Interviewer: The target is the molecular chaperone TorD from Bryobacterales, or possibly one domain of it: MIGSMDQRQLLARQATLLGQAFLVADPRRLAPPDDPGDPESPHAALCDEILLAQGAPEPAEIEYTRLFLSPDGAPCSPWQSTYDPEPRLMGPAHHSALDWYRRYGAEPSTANEPADHLGLLLLFFAQLLANDEDRQTIQQFRAQHLDWSVTLLEKMKAEARHPLHLALARATLSLLTALASEA

The starting design is a 71-residue minibinder: MKSYLITAKSEEELFEKIKKILKERFGIDVESEEELKEALRKMSESGLVLTLMLFKSKNGEKVSATITFLD

Predicted starting complex, target first:
């Protein structure tokens, strides 16, 4: 699936939108593509839900905060290290992500997020794909820094009260499935 | 509003591509990489740039940026 350059560019654009959707609460700040491809795909459904939410953004903003940012314990923590056997912010997964970014000279402008935020991981992964990095590198990053998110994404499917975040979870799971089939 | 995933064979080529976008969409002229970075930072602070991540390929052949601009 990710053997062709065109397929990698498609997946890179999908991963970019997913990463942005995990990083911002306001759907008006998201830019789904004019042509999302297969209209029955989870990616196309996410694009539709983003456009719908842009017309009435406050419920989506409130739900984002509840799911990911609640100060009393968000049900869907977006930081990989909170899913480790000994969960804590800025744990080993955070340092591993920083090491990956440093190897590629990467510096996200959303600088206040810990490096293991799923949104940042997806933006970085999109760039691995877009720059045609070798298959072993892509699969190593997927295994180390993306596969954990299945736990988060299943929690999102169970907890989401807004169709945007349900669609986001489904589209992200679809991307991971496509990547796993290339292993 | 437009999202860009921009690739180039060098940082200079990437800079020229981003510089062209700033000129064409926002009328912003920058002459150096330092001026470009400062312009993007100010645009981010004012809400005109949503996301920015720079990247240098480890195979040595490419650089890229992910940028979303708001209108």
């Amino acid at each position: 699936m990710i053997g062709s350059m065109d397929q990698r560019q498609l997946l890179a654009r999908q991963a970019t939108l997913l990463g942005q959707a995990f990083l911002v609460a306001d759907p008006r700040r998201l830019a789904p593509p004019d042509d999302p491809g297969d209209p029955e795909s989870p990616h196309a459904a996410l694009c539709d839900e983003i456009l719908l939410a842009q017309g009435a953004p406050e419920p989506a903003e409130i739900e984002y905060t509840r799911l990911f940012l609640s100060p009393d314990g968000a049900p869907c923590s977006p930081w990989q290290s909170t899913y480790d056997p000994e969960p804590r912010l800025m744990g080993p997964a955070h340092h591993s992500a920083l090491d990956w970014y440093r190897r590629y000279g990467a510096e996200p402008s959303t600088a206040n997020e810990p490096a293991d935020h799923l949104g940042l991981l997806l933006l970085f992964f999109a760039q691995l794909l877009a720059n045609d990095e070798d298959r072993q590198t892509i699969q190593q990053f997927r295994a180390q820094h993306l596969d954990w998110s299945v736990t988060l994404l299943e929690k999102m499917k169970a907890e989401a009260r807004h169709p945007l975040h349900l669609a986001l979870a489904r589209a992200t799971l679809s991307l991971l499935t496509a990547l796993a089939s290339e292993a | 509003m437009k999202s860009y995933l921009i690739t180039a064979k060098s940082e200079e080529e990437l800079f020229e591509k981003i510089k062209k976008i700033l000129k064409e969409r926002f009328g912003i002229d920058v002459e150096s990489e330092e001026e470009l970075k400062e312009a993007l930072r100010k645009m981010s602070e004012s809400g005109l740039v949503l996301t920015l991540m720079l990247f240098k390929s480890k195979n040595g052949e490419k650089v890229s940026a992910t940028i979303t601009f708001l209108d």

What is the site like?

Designer: It combines helices and loops from two stretches of the target, A12 to D34 and R103 to E133. Every structure and binding effect here is computed rather than measured. Each step mutates the incumbent, the best binder so far.

Interviewer: What does K2R/S57I do to complex formation?

Designer: It is predicted to be disfavoured. Neither the starting design nor this variant can be placed reliably on the target, so contacts cannot explain the effect of these loop mutations. The start remains the incumbent.

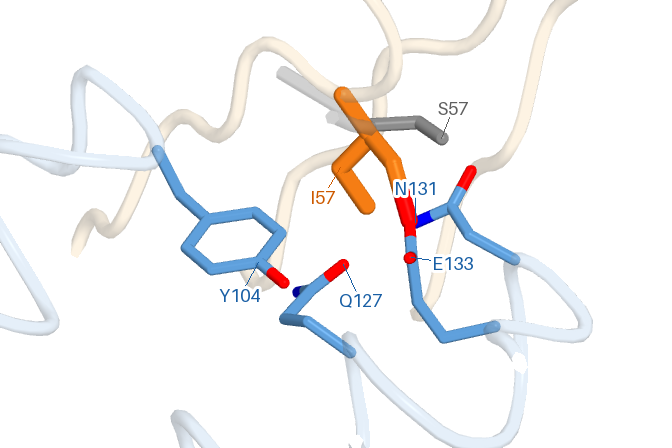
S57I, with the old side chain gray, the new one orange, and target Y104, Q127, N131 and E133 blue. Here and below, any dashes link polar atoms that lie close in one sampled model; the discussion ignores those that don't recur across predictions.

Interviewer: What's the verdict on K2E/L70G?

Designer: Very favourable: predicted binding improves greatly. The binder now has a credible pose, with the backbone of G70 hydrogen-bonded to target R29, while E2 makes no lasting contact. Glycine's flexibility may help that loop reach, but the mutations arrive together, so neither gets sole credit. Both carry forward.

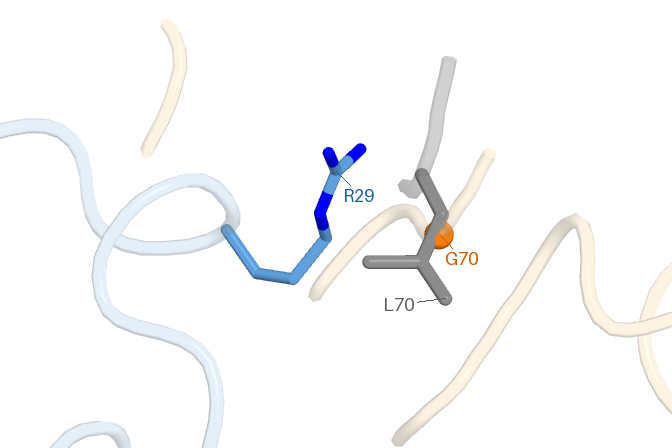
L70G beside target R29, with the old binder laid onto the new pose.

Interviewer: Is L54F/K58H an upgrade or a downgrade?

Designer: A predicted upgrade, and both are kept. On the second strand, F54 grazes target G105, A106 and Q127 as leucine does, and now Y104 too. H58 preserves lysine's packing against target R103 and Y104 and its hydrogen bonds to R103 and E133. Such similar contacts leave the gain largely unexplained.

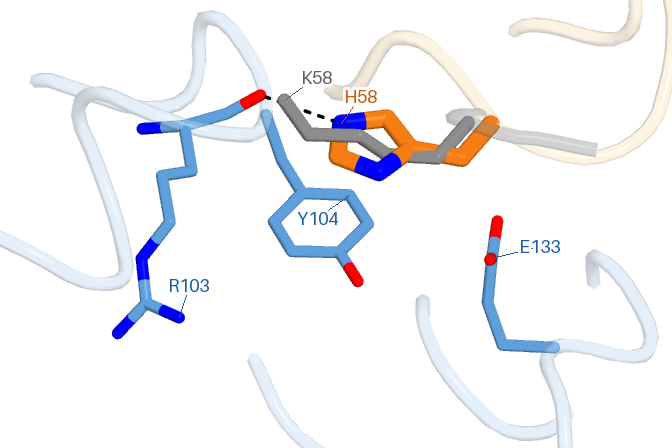
K58H with target R103, Y104 and E133.

Interviewer: Evaluate T68S/D71E: better binder, worse or equivalent?

Designer: A worse binder, by prediction, so the incumbent stays. On the third strand, S68 loses threonine's hydrogen bond to target Q20, and E71 loses a faint touch on target R29. Binder L50, T51 and I67 also let go of target V24, L23 and Q20. Threonine's branched side chain suits strands and may steady this region.

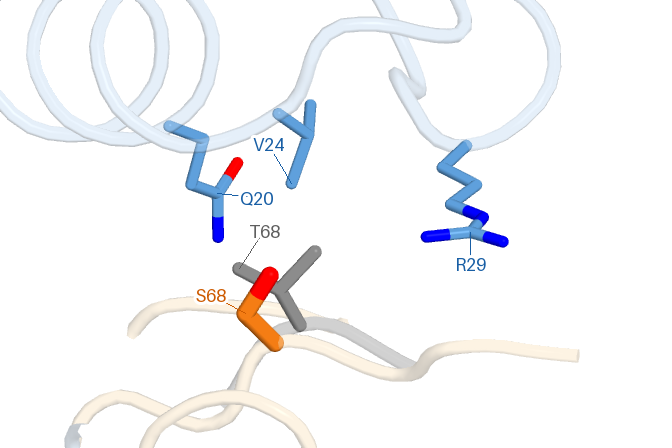
T68S with target Q20, V24 and R29.

Interviewer: With Y4W/F69W, is binding increased, decreased or unchanged?

Designer: About unchanged in the prediction, and neither is kept. W4 retains tyrosine's packing against target Q20, L30 and A31 and adds R29, but gives up hydrogen bonds to the R29 and A31 backbone, perhaps an even trade. Binder position 69 only brushes target R29 with either ring.

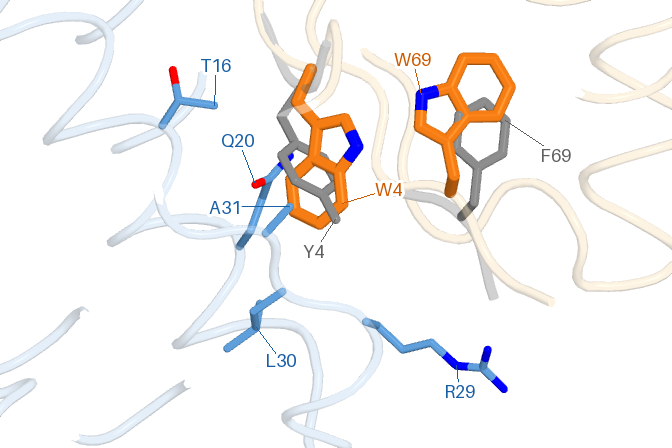
Y4W/F69W with target T16, Q20, R29, L30 and A31.

Interviewer: Predict how E2S/S64D affects complex formation.

Designer: It is expected to be strongly disfavoured, and the pair is dropped. No reliable pose remains. In the incumbent, S64 hydrogen-bonds to target Q127 and N131, and aspartate, charged and unable to donate as a hydroxyl does, may fit badly there. Replacing E2 removes a like charge near target D34, but also a side chain resting on target P33.

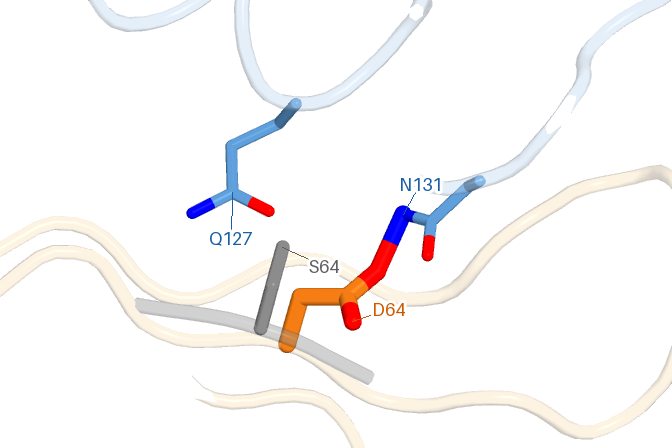
S64D with target Q127 and N131.

Interviewer: And the verdict on S3N/K56E?

Designer: Favourable: modelled binding improves, giving a new incumbent. Where serine has no stable contact, N3 lies against target T16 and L17, hydrogen-bonds to the R13 backbone and pairs backbones with A31. E56 keeps lysine's backbone bond with target Y104, and binder N59 gains a bond to the backbone of target N131. Asparagine's longer reach plausibly helps, though this step does not isolate it.

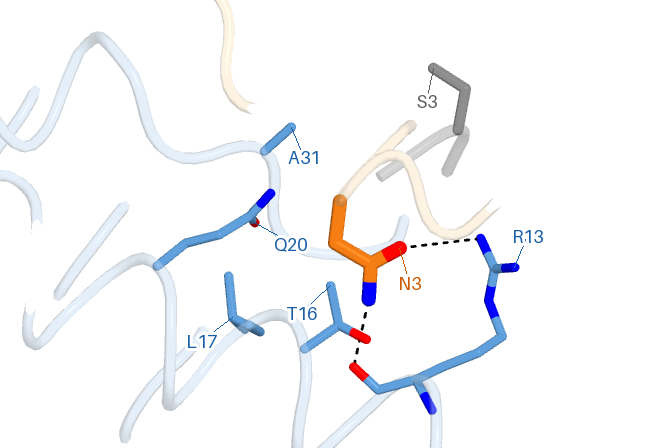
S3N with target R13, T16, L17, Q20 and A31, the old binder laid onto the new pose.

Interviewer: Upgrade or downgrade for L5N/H58R?

Designer: A large predicted downgrade, so neither stays. On the first strand, L5 nestles against target A12, R13, T16 and A130, whereas polar asparagine only skims R13 and T16. R58 keeps histidine's hydrogen bonds but stops packing against target R103. Despite some new contacts elsewhere, binder N3 loses much of its hold, suggesting that leucine supports this whole segment.

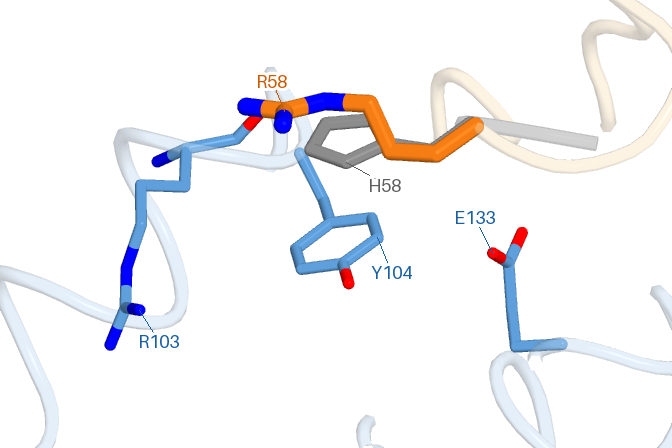
H58R with target R103, Y104 and E133.

Interviewer: Does M53Q/N59Q make a better, worse or equivalent binder?

Designer: A far worse one, as computed, with no dependable pose, and it is set aside. The incumbent's M53 reaches from the second strand into target A106, L120, L123 and F124, a hydrophobic patch likely to suit glutamine poorly. Lengthening N59 could also upset its bonds to the backbone of target N131 and D132.

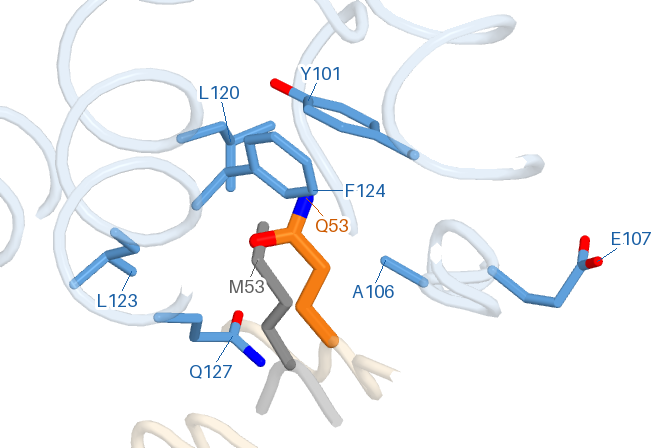
M53Q with target residues including A106, L120, L123 and F124.

Interviewer: Classify the effect of L52F/E56F on binding.

Designer: Sharply decreased, the prediction says, so the incumbent holds. Both strand positions keep their backbone pairing, with target S109 and Y104 respectively. F52 shifts its other contacts from target T110 to S109, and F56 adds packing against target Y104 and G105. Binder V63 gains a bond, but N3, F55 and N59 lose contacts, so the rings may nudge the binder out of position.

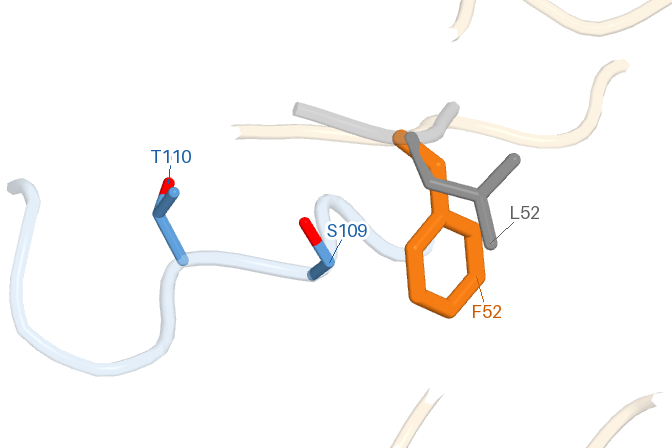
L52F with target S109 and T110.

Interviewer: How does complex formation fare with F55W/S57F?

Designer: It is predicted to be heavily disfavoured, and both are discarded. The variant finds no convincing pose. In the incumbent, F55 sits among target Y104, F124, Q127, L128, N131 and E133, while S57 rests on N131 and hydrogen-bonds to E133. Tryptophan may overfill that pocket, and phenylalanine at 57 lacks serine's hydroxyl.

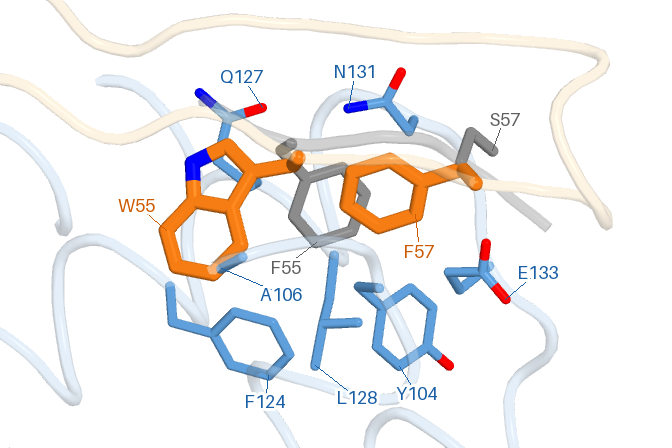
F55W/S57F with target residues including Y104, F124, L128, N131 and E133.

Interviewer: What's the verdict on N3S/H58K?

Designer: Unfavourable, with weaker predicted binding, so N3 and H58 stay. S3 bonds to target Q20 in place of asparagine's contacts with R13, T16, L17 and A31. K58 loses packing against target R103, and binder L5, N59 and T68 also shed contacts. This double reversion agrees with the earlier gains without separating the two positions.

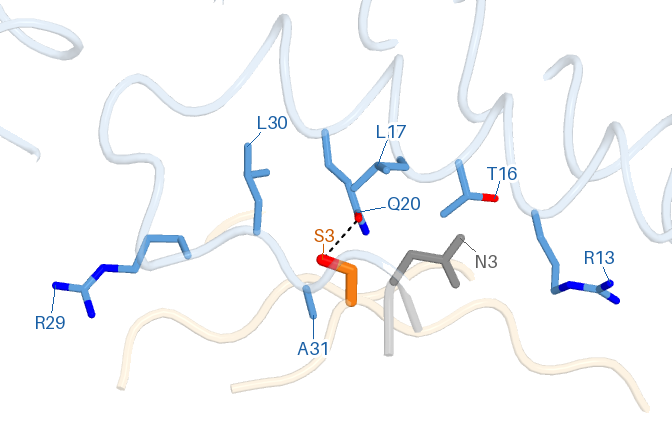
N3S with target residues including R13, T16, L17, Q20 and A31.

Interviewer: Is E2K/K62L an upgrade or a downgrade?

Designer: A steep downgrade in the prediction, with no trustworthy pose, and neither is adopted. The incumbent's K62 lies along target N131 and hydrogen-bonds to its backbone, a bond leucine's side chain cannot make. E2 only grazes target A31, but reversing its charge could matter too.

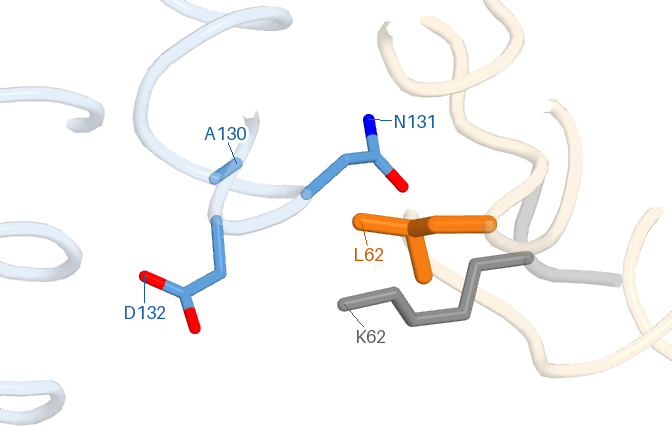
K62L with target A130, N131 and D132, the variant laid onto the earlier design's pose.

Interviewer: Evaluate F55W/E56A: better, worse or equivalent?

Designer: Predicted to be much worse, leaving the incumbent in place. Again the pose is uncertain. E56 bonds to target Y104 through its backbone, which alanine could also offer. Both variants containing W55 lose their pose, which points to crowding in that pocket, although F55W never appears alone.

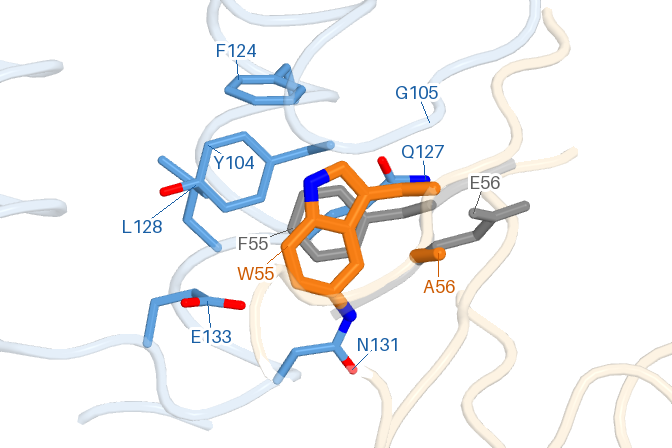
F55W/E56A with target residues including Y104, G105, F124 and L128.

Interviewer: Does M53F/T66A increase binding, decrease it or leave it unchanged?

Designer: Computed binding is greatly decreased, and the pair is dropped. F53 keeps methionine's contacts and adds target Y101, E107 and P108. A66 scarcely reaches target L123 and Q127, against which threonine packs, and contacts shift or vanish at binder N3 and L5. The rigid ring or the shortened side chain could be responsible. Touching more residues need not mean fitting better.

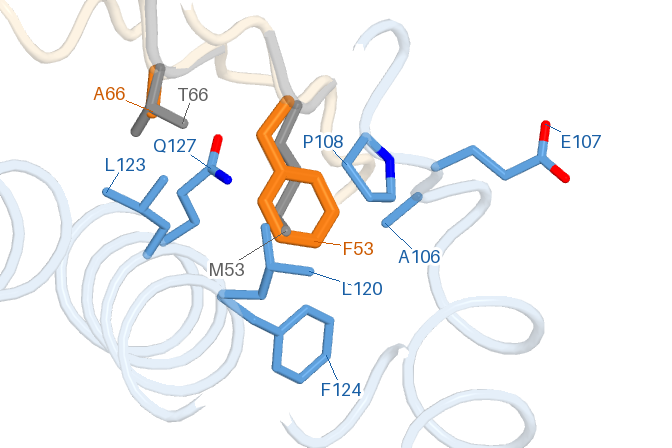
M53F/T66A with target residues including A106, P108, L120, L123 and Q127.

Interviewer: Predict the outcome of M1H/L52Q on complex formation.

Designer: It is expected to be strongly disfavoured, so neither carries forward. No settled pose emerges. The incumbent's M1 only brushes target A31, P32 and D34, whereas L52 makes backbone bonds to target S109 and T110 and leans on T110. Losing leucine's fit seems the likelier cause, but that is an inference.

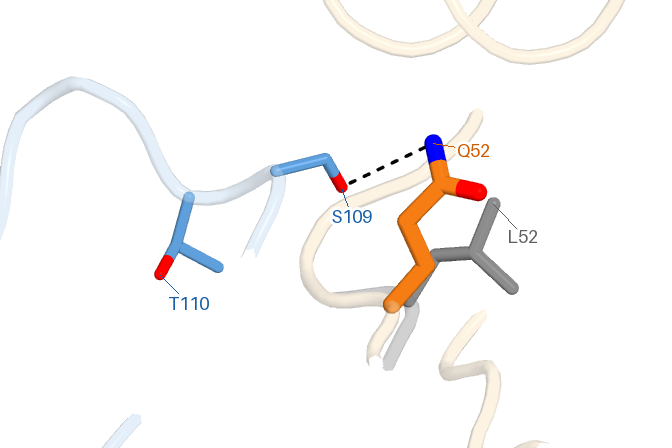
L52Q with target S109 and T110.

Interviewer: Which design is best overall?

Designer: The one carrying K2E/S3N/L54F/K56E/K58H/L70G, which has a confidently modelled interface and is predicted to bind far better than the start: MENYLITAKSEEELFEKIKKILKERFGIDVESEEELKEALRKMSESGLVLTLMFFESHNGEKVSATITFGD

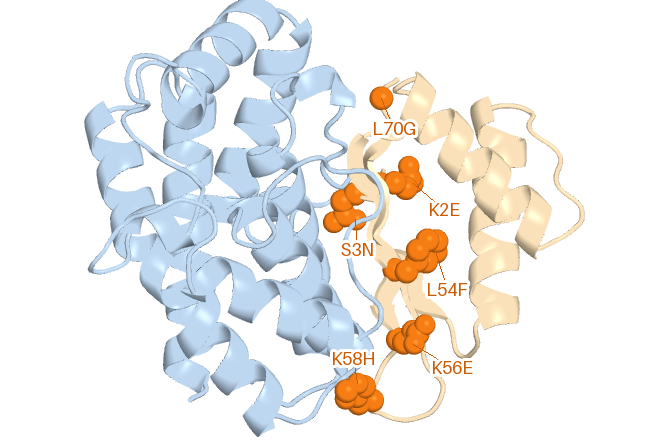
The final complex, with the target pale blue, the binder pale orange and side chains that differ from the start as orange spheres.

Interviewer: What does this target want from a binder?

Designer: The predictions favour a strand whose backbone pairs with target S109 and Y104, through binder positions 52 and 56, and whose hydrophobic side chains are closely sized: leucine at 52, flexible methionine at 53 and phenylalanine at 55.

Around that core, they favour polar residues. Binder H58 meets target R103 and Y104, while binder S57, N59, K62 and S64 hydrogen-bond along the target's Q127 to E133 stretch. Threonines at 66 and 68 meet target L123 and Q20 respectively. Near the binder's ends, N3 and nonpolar L5 hold the helix around target T16, and G70 offers its backbone to target R29. E2 is worth retaining, since every design without it lacks a reliable pose, though it never changes alone.

The predictions argue against larger rings at 52, 53 and 55, polar replacements at 5, 52 and 53, a negative charge at 64, and trimming those threonines. Because all these mutations come in pairs, each preference at a single position remains an inference.